A leucine in a loop of the target, a gamma-glutamylcyclotransferase AIG2-like domain-containing protein from a Deltaproteobacteria bacterium, offered a binder two kinds of hold: a hydrophobic side chain to pack against and a backbone available for hydrogen bonding. The starting design, a 75-residue minibinder, used both.

Target sequence: MHYFAYGSNLNWPQMQRRCPSSRFVCVARLPDYQFGITRHSRLRNCGTANVFPAAGQEVWGAVYDVCDKDLGLLDGFEDGYRREILPVYGLGDGQSPINVLVYVAELELDVPLPNAEYRRLVLEGAKHWNLPLLYLSMLEKIQAAL

Starting design: QKSKKDLTKEDIKSAKDVIKKIFGEEGLPNFTFETLDDFKKAVKYLRNASKAKSKEEKEKAARVITFFRIHFGIF

This is the structural model for those sequences.
């Protein structure tokens, strides 16, 4: 199954540990959604990434191919998220959409800062996959708790 | 620990434009937007006001709060 990562699962070493079957497919964009720190992770005890509807905005991430067993293990790390199937588009003009699994959380507007480890995982992953420079510039502005 | 950031005229204009884009020309009519502290008050208002709002209104608040959180470091 195709899985779209936009948070810490962009970090390839973390993704490989969580989902040993994972294969990188492509970089992709999720149109009419916006990235934000709008979920409080109890596991990480910090604010973490989410996506929510926002006309004219887009979220960039990595598409992986992951077996069903490993997707079941992801649910344990994605507490507070629900599974959605959404269309994403790879690089280049005229691309057909890819239907992908996306974890989406209920919006929380008063969450703590991400911790330094979480921010590092997101930024390293985004750089590793060469997400667009303007999008990387936005991610680099995310502040973390010390 | 929050970082403090001085705002340029361009930063203030961009923030006002985002508010107008999302909430319309009236924006947030009881707020003045000249200093970082002005925007902090608006963020606090939006968080409190969104608790009893529809999903759509909560998403509008999230767009503005996310913009300020990322670009100005407001929490």
């Amino acid at each position: 199954m195709h899985y779209f990562a936009y948070g810490s699962n962009l970090n390839w070493p973390q993704m490989q540990r969580r989902c040993p079957s994972s294969r990188f497919v492509c970089v992709a964009r999720l149109p009419d959604y916006q990235f934000g720190i709008t979920r409080h992770s109890r596991l990480r005890n910090c604010g973490t990434a989410n996506v929510f509807p926002a006309a004219g905005q887009e979220v960039w991430g990595a598409v992986y191919d992951v077996c069903d067993k490993d997707l079941g293990l992801l649910d344990g790390f994605e507490d507070g998220y629900r599974r959605e199937i959404l269309p994403v588009y790879g690089l280049g003009d005229g691309q057909s959409p890819i239907n992908v699994l996306v974890y989406v959380a209920e919006l929380e507007l008063d969450v703590p800062l991400p911790n330094a480890e979480y921010r590092r995982l997101v930024l390293e992953g985004a750089k590793h996959w060469n997400l667009p420079l303007l999008y990387l510039s936005m991610l680099e502005k995310i502040q973390a708790a010390l | 620990q929050k970082s403090k950031k001085d705002l340029t005229k361009e930063d203030i204009k961009s923030a006002k434009d985002v508010i107008k884009k999302i909430f319309g020309e009236e924006g947030l009519p009881n707020f003045t937007f000249e200093t970082l502290d002005d925007f902090k008050k608006a963020v606090k208002y939006l968080r409190n006001a969104s608790k009893a709002k529809s999903k759509e209104e909560k998403e509008k608040a999230a767009r503005v709060i996310t913009f300020f959180r990322i670009h100005f470091g407001i929490f």

That leucine, L109, met binder residues R47 in helix 2 and I65 in helix 3. Helix 3 supplied most of the interface, reaching from target F52 and L107 across to M138 and K141 on a target helix. All structures and changes in binding described here were computed, and none was checked by experiment. Each candidate was made from the best design so far, called the working design, and compared with it.

## Candidate 1: R63S

R63S left predicted affinity about the same and was not kept. In binder helix 3, the arginine had rested against target A54 and hydrogen-bonded to the backbone of A55. Serine bonded to target Q34 instead, so one polar contact may have compensated for the other.

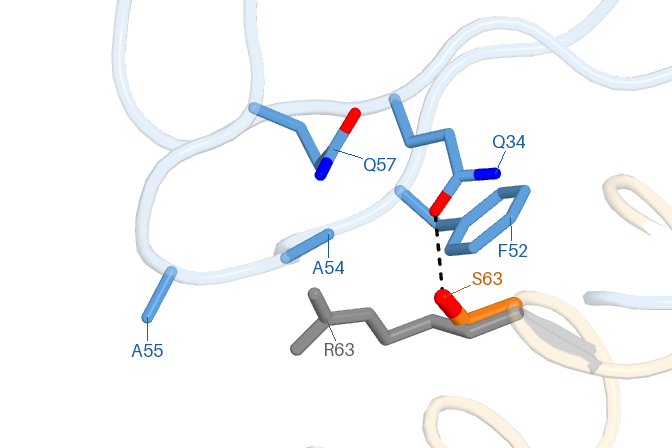
R63S, with the old side chain in gray, the new one in orange, and target Q34, F52, A54, A55 and Q57 in blue. These views use one predicted model apiece and draw its polar contacts as dashes; the text follows the consensus of the predictions, so the two can differ.

## Candidate 2: K2Q

K2Q scored level with the working design, which stayed as it was. The lysine, in the binder's N-terminal loop, had only grazed target Q143, and glutamine found no lasting partner. The positive charge there appeared to contribute little.

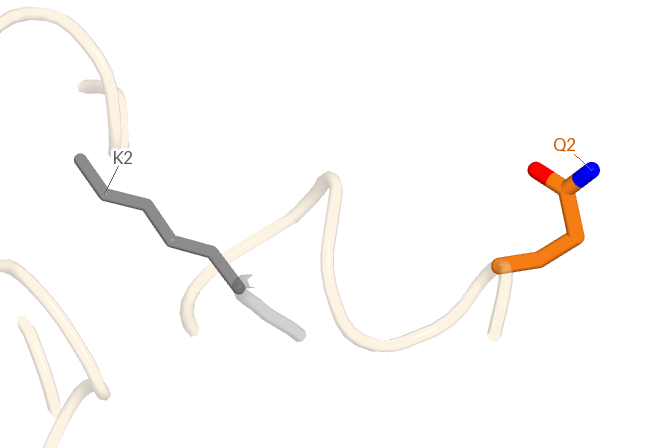
K2Q, with the old binder laid onto the new pose and no target residue near enough to draw.

## Candidate 3: I70V

I70V was predicted to weaken binding greatly and was discarded. The isoleucine in helix 3 had packed against target M138 and K141, whereas the valine variant could not be placed reliably on the target. Valine is just one carbon smaller, which suggested that this contact needed the full reach of isoleucine.

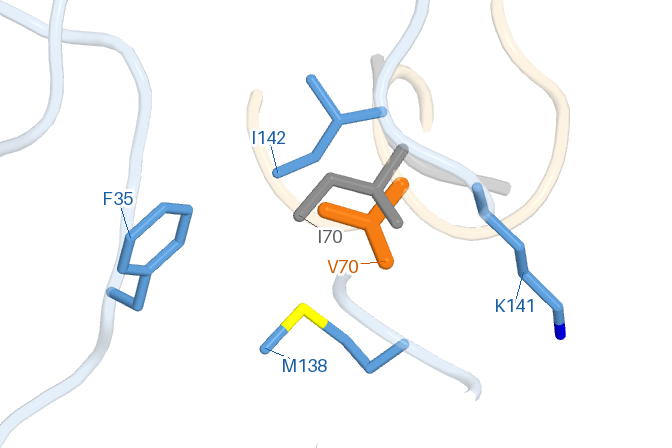
I70V beside target F35, M138, K141 and I142.

## Candidate 4: K58R and I65Y

Together, the helix 3 edits K58R and I65Y scored below the working design. Binder K58 had lain against target L107, but arginine only brushed L107 and L109. Tyrosine preserved the isoleucine's contact with target L109, bonded to its backbone and reached T38. Elsewhere, binder I70 gained target F35 while binder F75 lost target L113. The gains apparently did not cover the losses, though neither edit could be blamed alone.

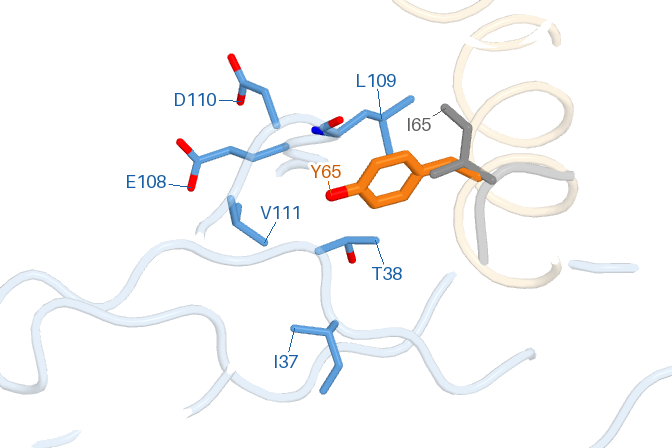
I65Y with target I37, T38 and E108 through V111.

## Candidate 5: Q1N

Predicted binding was essentially unchanged by Q1N, and the edit was not retained. Neither amide side chain held a steady target contact from the binder's first position, so shortening it had little to disturb.

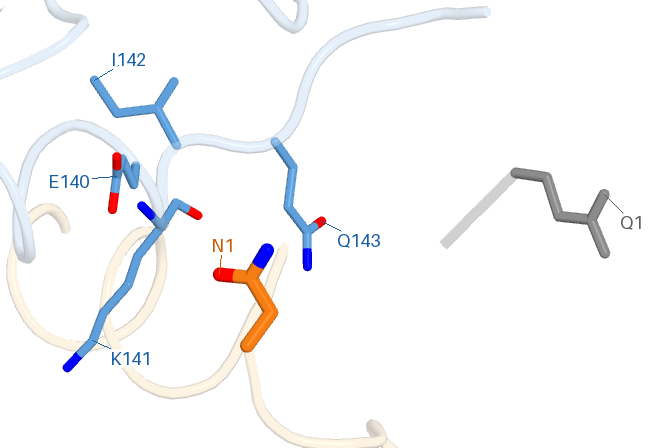
Q1N near target E140 through Q143, with the old binder laid onto the new pose.

## Candidate 6: A62K and H71Y

With A62K and H71Y, predicted affinity decreased sharply. In helix 3, A62 had nestled against target F52 and L107, and H71 had hydrogen-bonded to target K141. No dependable binding arrangement emerged for the variant. A long, charged lysine seemed a poor match for two hydrophobic neighbours, but the bulkier ring at position 71 may also have contributed.

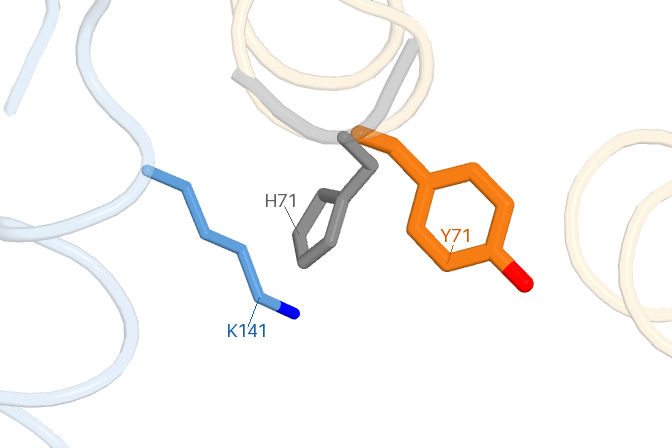
H71Y and target K141, with the variant laid onto the earlier design's pose.

## Candidate 7: R63K

R63K was predicted to impair binding severely. The arginine's contacts with target A54 and A55 gave way to a complex too uncertain to interpret. Lysine keeps the positive charge, and serine had been tolerated here, so the contacts did not explain the loss.

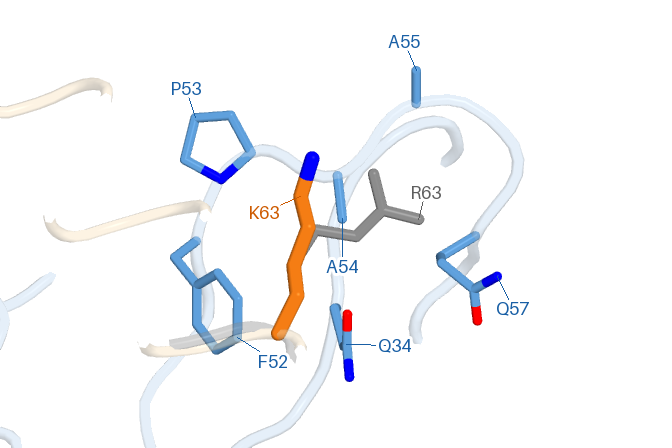
R63K among target Q34, F52, P53, A54, A55 and Q57.

## Candidate 8: R63Q and F75Y

The pair R63Q and F75Y was predicted to strengthen binding, and this candidate became the working design. Glutamine stayed against target A54 but gave up the backbone bond to A55. At the binder's C-terminus, phenylalanine had contacted only target L113, while tyrosine spread over I37, L113 and P114.

Other contacts shifted too. Binder R47 exchanged its bond to the target L109 backbone for a salt bridge with D110, and binder R69 gained a backbone bond to target L109 while losing one to V111. Broader aromatic packing was a plausible source of the gain, but the two edits were never tested separately.

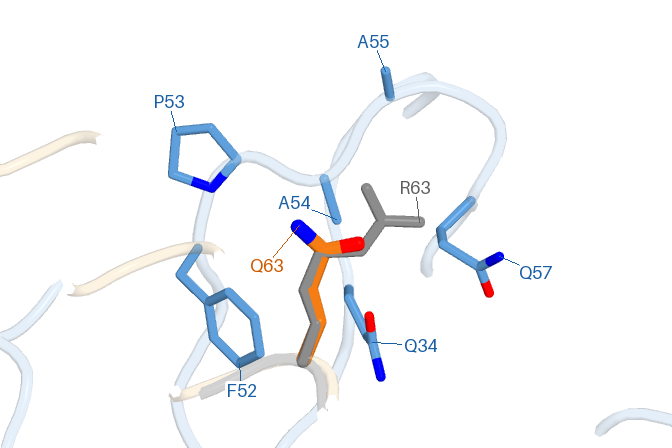
R63Q with target Q34, F52, P53, A54, A55 and Q57.

## Candidate 9: D11E

D11E scored below the new working design and was dropped. Neither acidic side chain made steady contact with the target from helix 1. The only new contact was between binder E59 and target L107, which offered no clear reason for the decline.

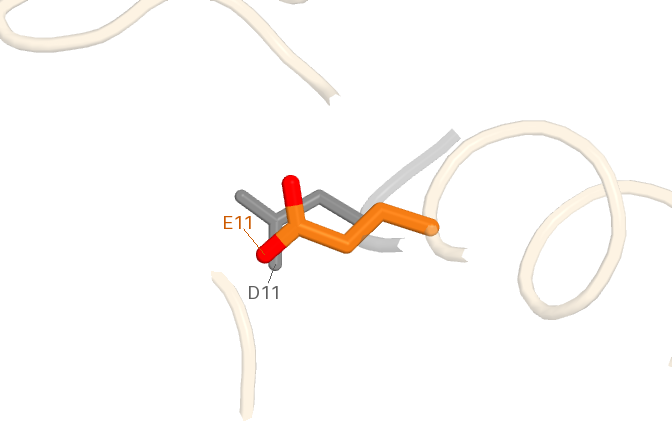
D11E, with no target residue close enough to be shown.

## Candidate 10: A61I and Q63N

Predicted affinity decreased when A61I and Q63N were combined in helix 3. Isoleucine packed against target L109, which alanine had scarcely reached. Asparagine left the glutamine's partner, target A54, to lie against Q34 and hydrogen-bond to it. Serine had made a similar switch without penalty in the starting design, so losing A54 was not an adequate explanation, and the added bulk at position 61 remained a possible cause.

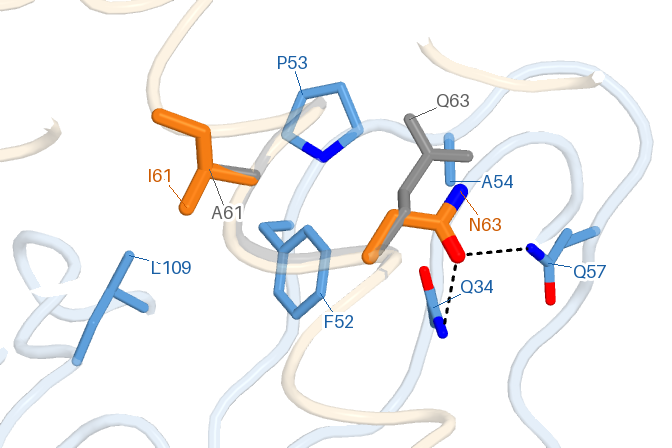
Q63N and A61I with target Q34, F52, A54 and L109.

## Candidate 11: E59D and A62Y

E59D with A62Y scored far below the working design. In helix 3, E59 had leaned on target P53, next to the contact of A62 with target F52 and L107. The variant had no trustworthy pose. A tyrosine ring may have been too large for the alanine's space, although the shorter acid at position 59 could have shared the blame.

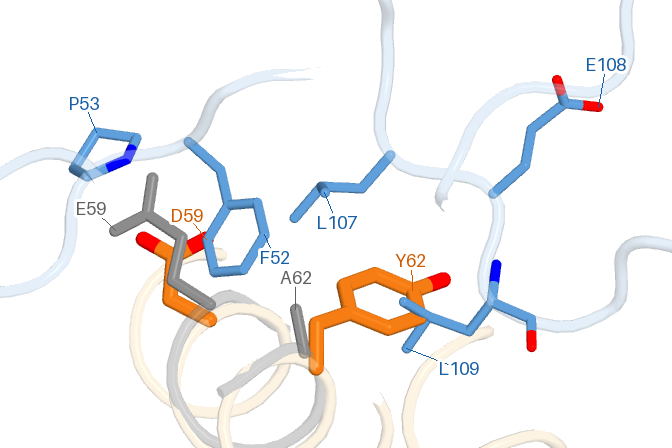
A62Y and E59D near target F52, P53, L107 and L109, with the variant laid onto the earlier design's pose.

## Candidate 12: A62L

On its own, A62L was predicted to weaken binding greatly. Leucine retained the alanine's partners, target F52 and L107, and added T38 and L109. However, binder I65 lost its hold on target L109, which binder S50 now contacted. This single edit showed that even a hydrophobic replacement could be costly here, probably because extra volume changed how helix 3 sat on the target.

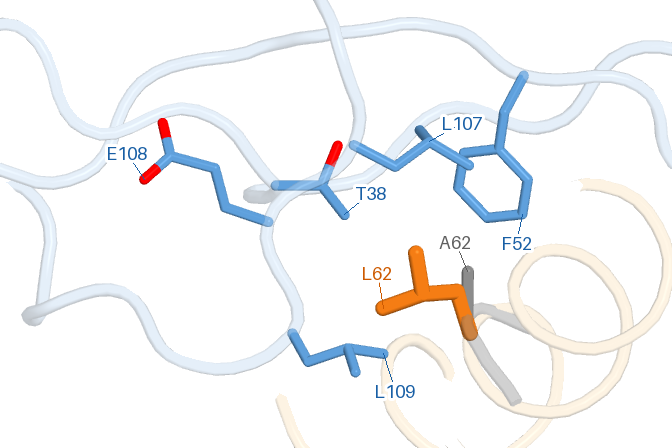
A62L among target T38, F52, L107, E108 and L109.

## Candidate 13: E59G and A62I

Predicted affinity decreased steeply with E59G and A62I. The model could no longer settle the binder, whose original side chains had met target P53, F52 and L107. Isoleucine fitted the pattern of poorly tolerated bulk at position 62, while glycine removed a contacting side chain and may have loosened the helix.

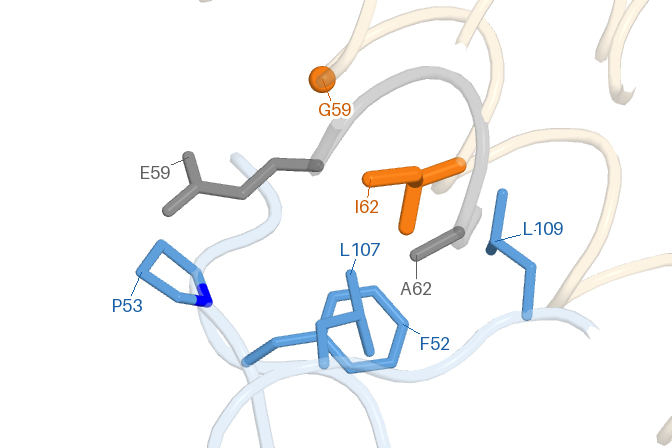
A62I and E59G beside target F52, P53, L107 and L109.

## Candidate 14: I70E

I70E was predicted to impair binding heavily. Glutamate still touched target M138 but lost the isoleucine's packing with K141, and it formed no salt bridge with that lysine. Binder R47 also lost target D110, and binder R69 lost its bond to target L109. Taken with I70V, this suggested that the site favoured a sufficiently large hydrophobic group, despite the positive charge nearby.

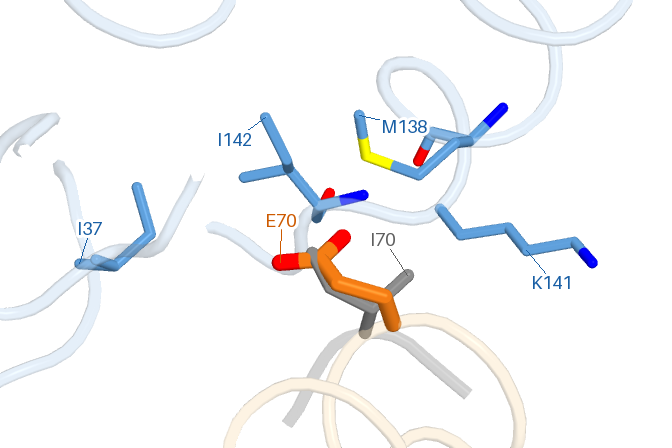
I70E with target I37, M138, K141 and I142.

## Candidate 15: S50G and E59A

The candidate carrying S50G and E59A scored below the working design. Position 50, in helix 2, only skimmed target L109 with either residue. Alanine at 59 replaced packing against target P53 with faint touches on F52, P53 and L107, and binder R69 lost its bond to the target L109 backbone. Either reduced packing or a more flexible helix 2 could have been responsible.

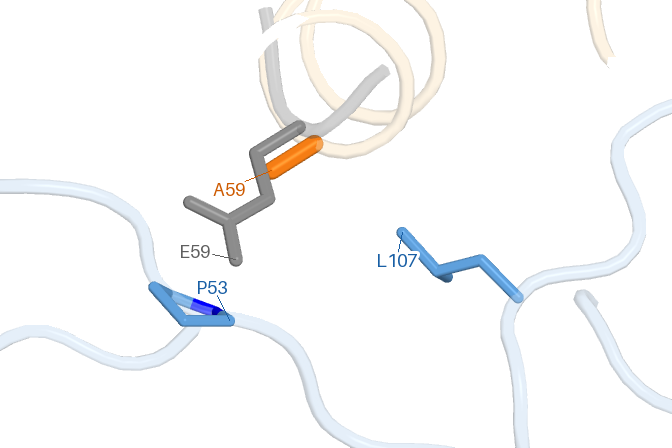
E59A near target P53 and L107.

## Candidate 16: G73Q

G73Q was predicted to weaken binding. Glycine, in the binder's C-terminal loop, had hardly met target Q143. Glutamine packed against that residue and hydrogen-bonded both to it and to the target K141 backbone, while binder E59 gained target L107. These added contacts did not account for the result. Glycine can adopt backbone angles that strain other residues, and the loop may have relied on that freedom.

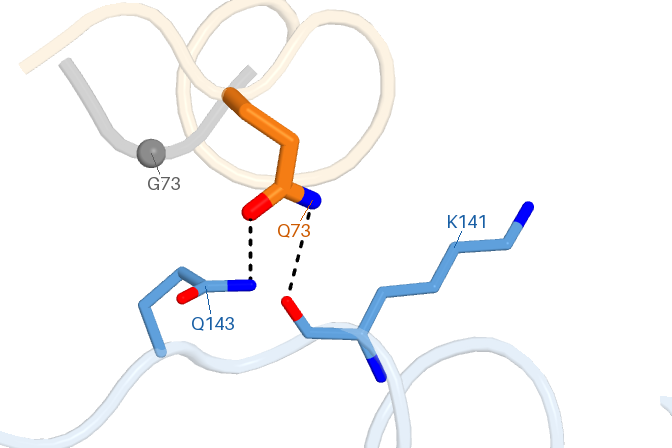
G73Q beside target K141 and Q143.

## Candidate 17: K21L and G73D

K21L and G73D together produced a large decrease in predicted affinity. Binder K21, in helix 1, had made only glancing contact with target Q57, as had binder G73 with target Q143, yet the variant's placement became unreliable. This was consistent with a need for glycine in the loop, though an effect of K21L could not be excluded.

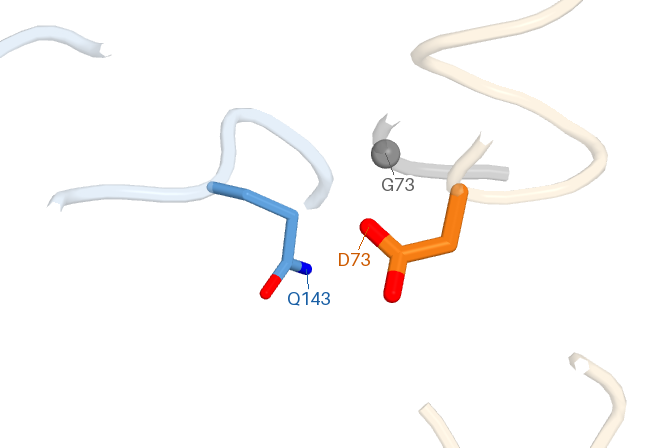
G73D next to target Q143.

## Candidate 18: E59D and R69K

The charge-preserving edits E59D and R69K scored far below the working design. Aspartate maintained the contact with target P53. Binder R69, in helix 3, had hydrogen-bonded to the backbones of target I37 and L109, but lysine merely brushed them and V111. Binder R47 also traded its salt bridge with target D110 for a backbone bond to L109.

Arginine's flat guanidinium group can donate hydrogen bonds across a wider span than lysine's single amine. Losing that bridge was the likelier cause, although R69K was not tested alone.

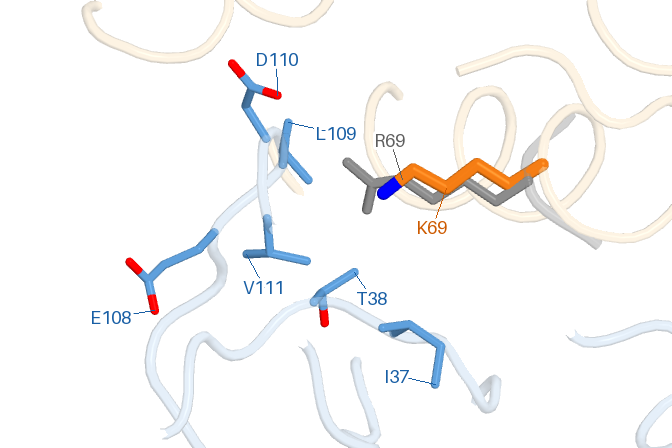
R69K with target I37, T38 and E108 through V111.

## Candidate 19: H71N

H71N was predicted to improve binding and was carried forward. The histidine in helix 3 had bonded to target K141 in the starting design, but in the working design it made only marginal contact. Asparagine restored the hydrogen bond, and binder Y75 extended its packing to target V111. The compact amide, whose oxygen is a good acceptor, may have been better positioned for the lysine than the ring was.

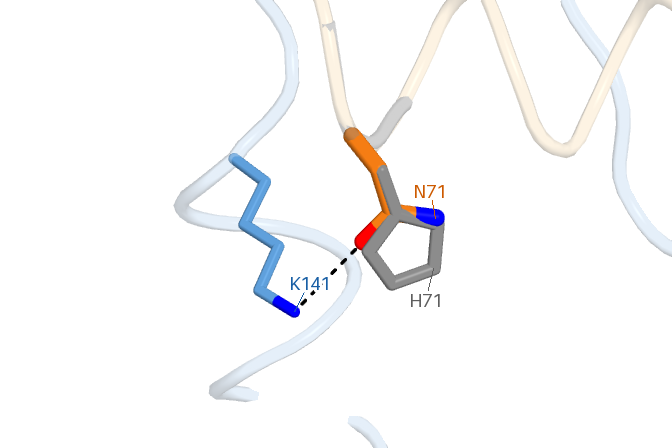
H71N beside target K141.

## What the target favoured

Candidate 19 was the best design overall. It carried R63Q, H71N and F75Y, scored far above the start, and had a confidently predicted interface.

Final design: QKSKKDLTKEDIKSAKDVIKKIFGEEGLPNFTFETLDDFKKAVKYLRNASKAKSKEEKEKAAQVITFFRINFGIY

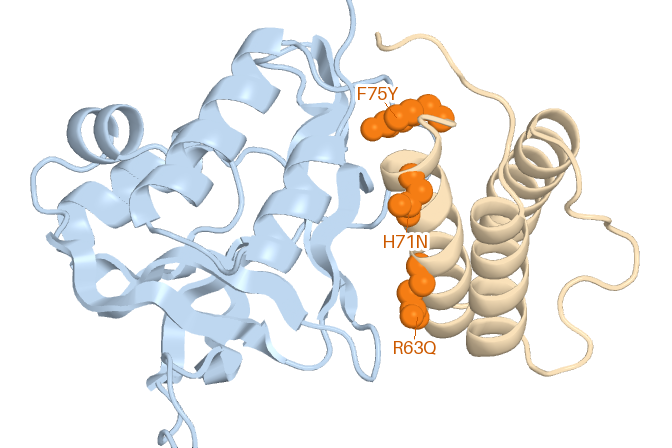
The final complex, with the target in pale blue, the binder in pale orange and side chains that differ from the start as orange spheres.

The predictions favoured a closely seated helix 3, with a small alanine at binder position 62 against target F52 and L107, and an isoleucine at 70 against target M138 and K141. Between them, arginine at 69 bridged the backbones of target I37 and L109. Asparagine at 71 suited target K141, and glycine was preferred at 73. Tyrosine at 75 covered target I37 and V111 through P114, and glutamine at 63 lay against target A54, although these two were supported only as a pair. Binder R47 and I65 held target L109, and binder E59 rested on target P53.

The predictions argued against enlarging position 62, putting a smaller or acidic residue at 70, replacing the glycine at 73, or substituting lysine at 63 and probably at 69. Extra contacts often accompanied weaker predicted binding, so the modelled site appeared to favour side chains that fitted the available space and preserved the hydrogen bonds from R69 to the target's backbone.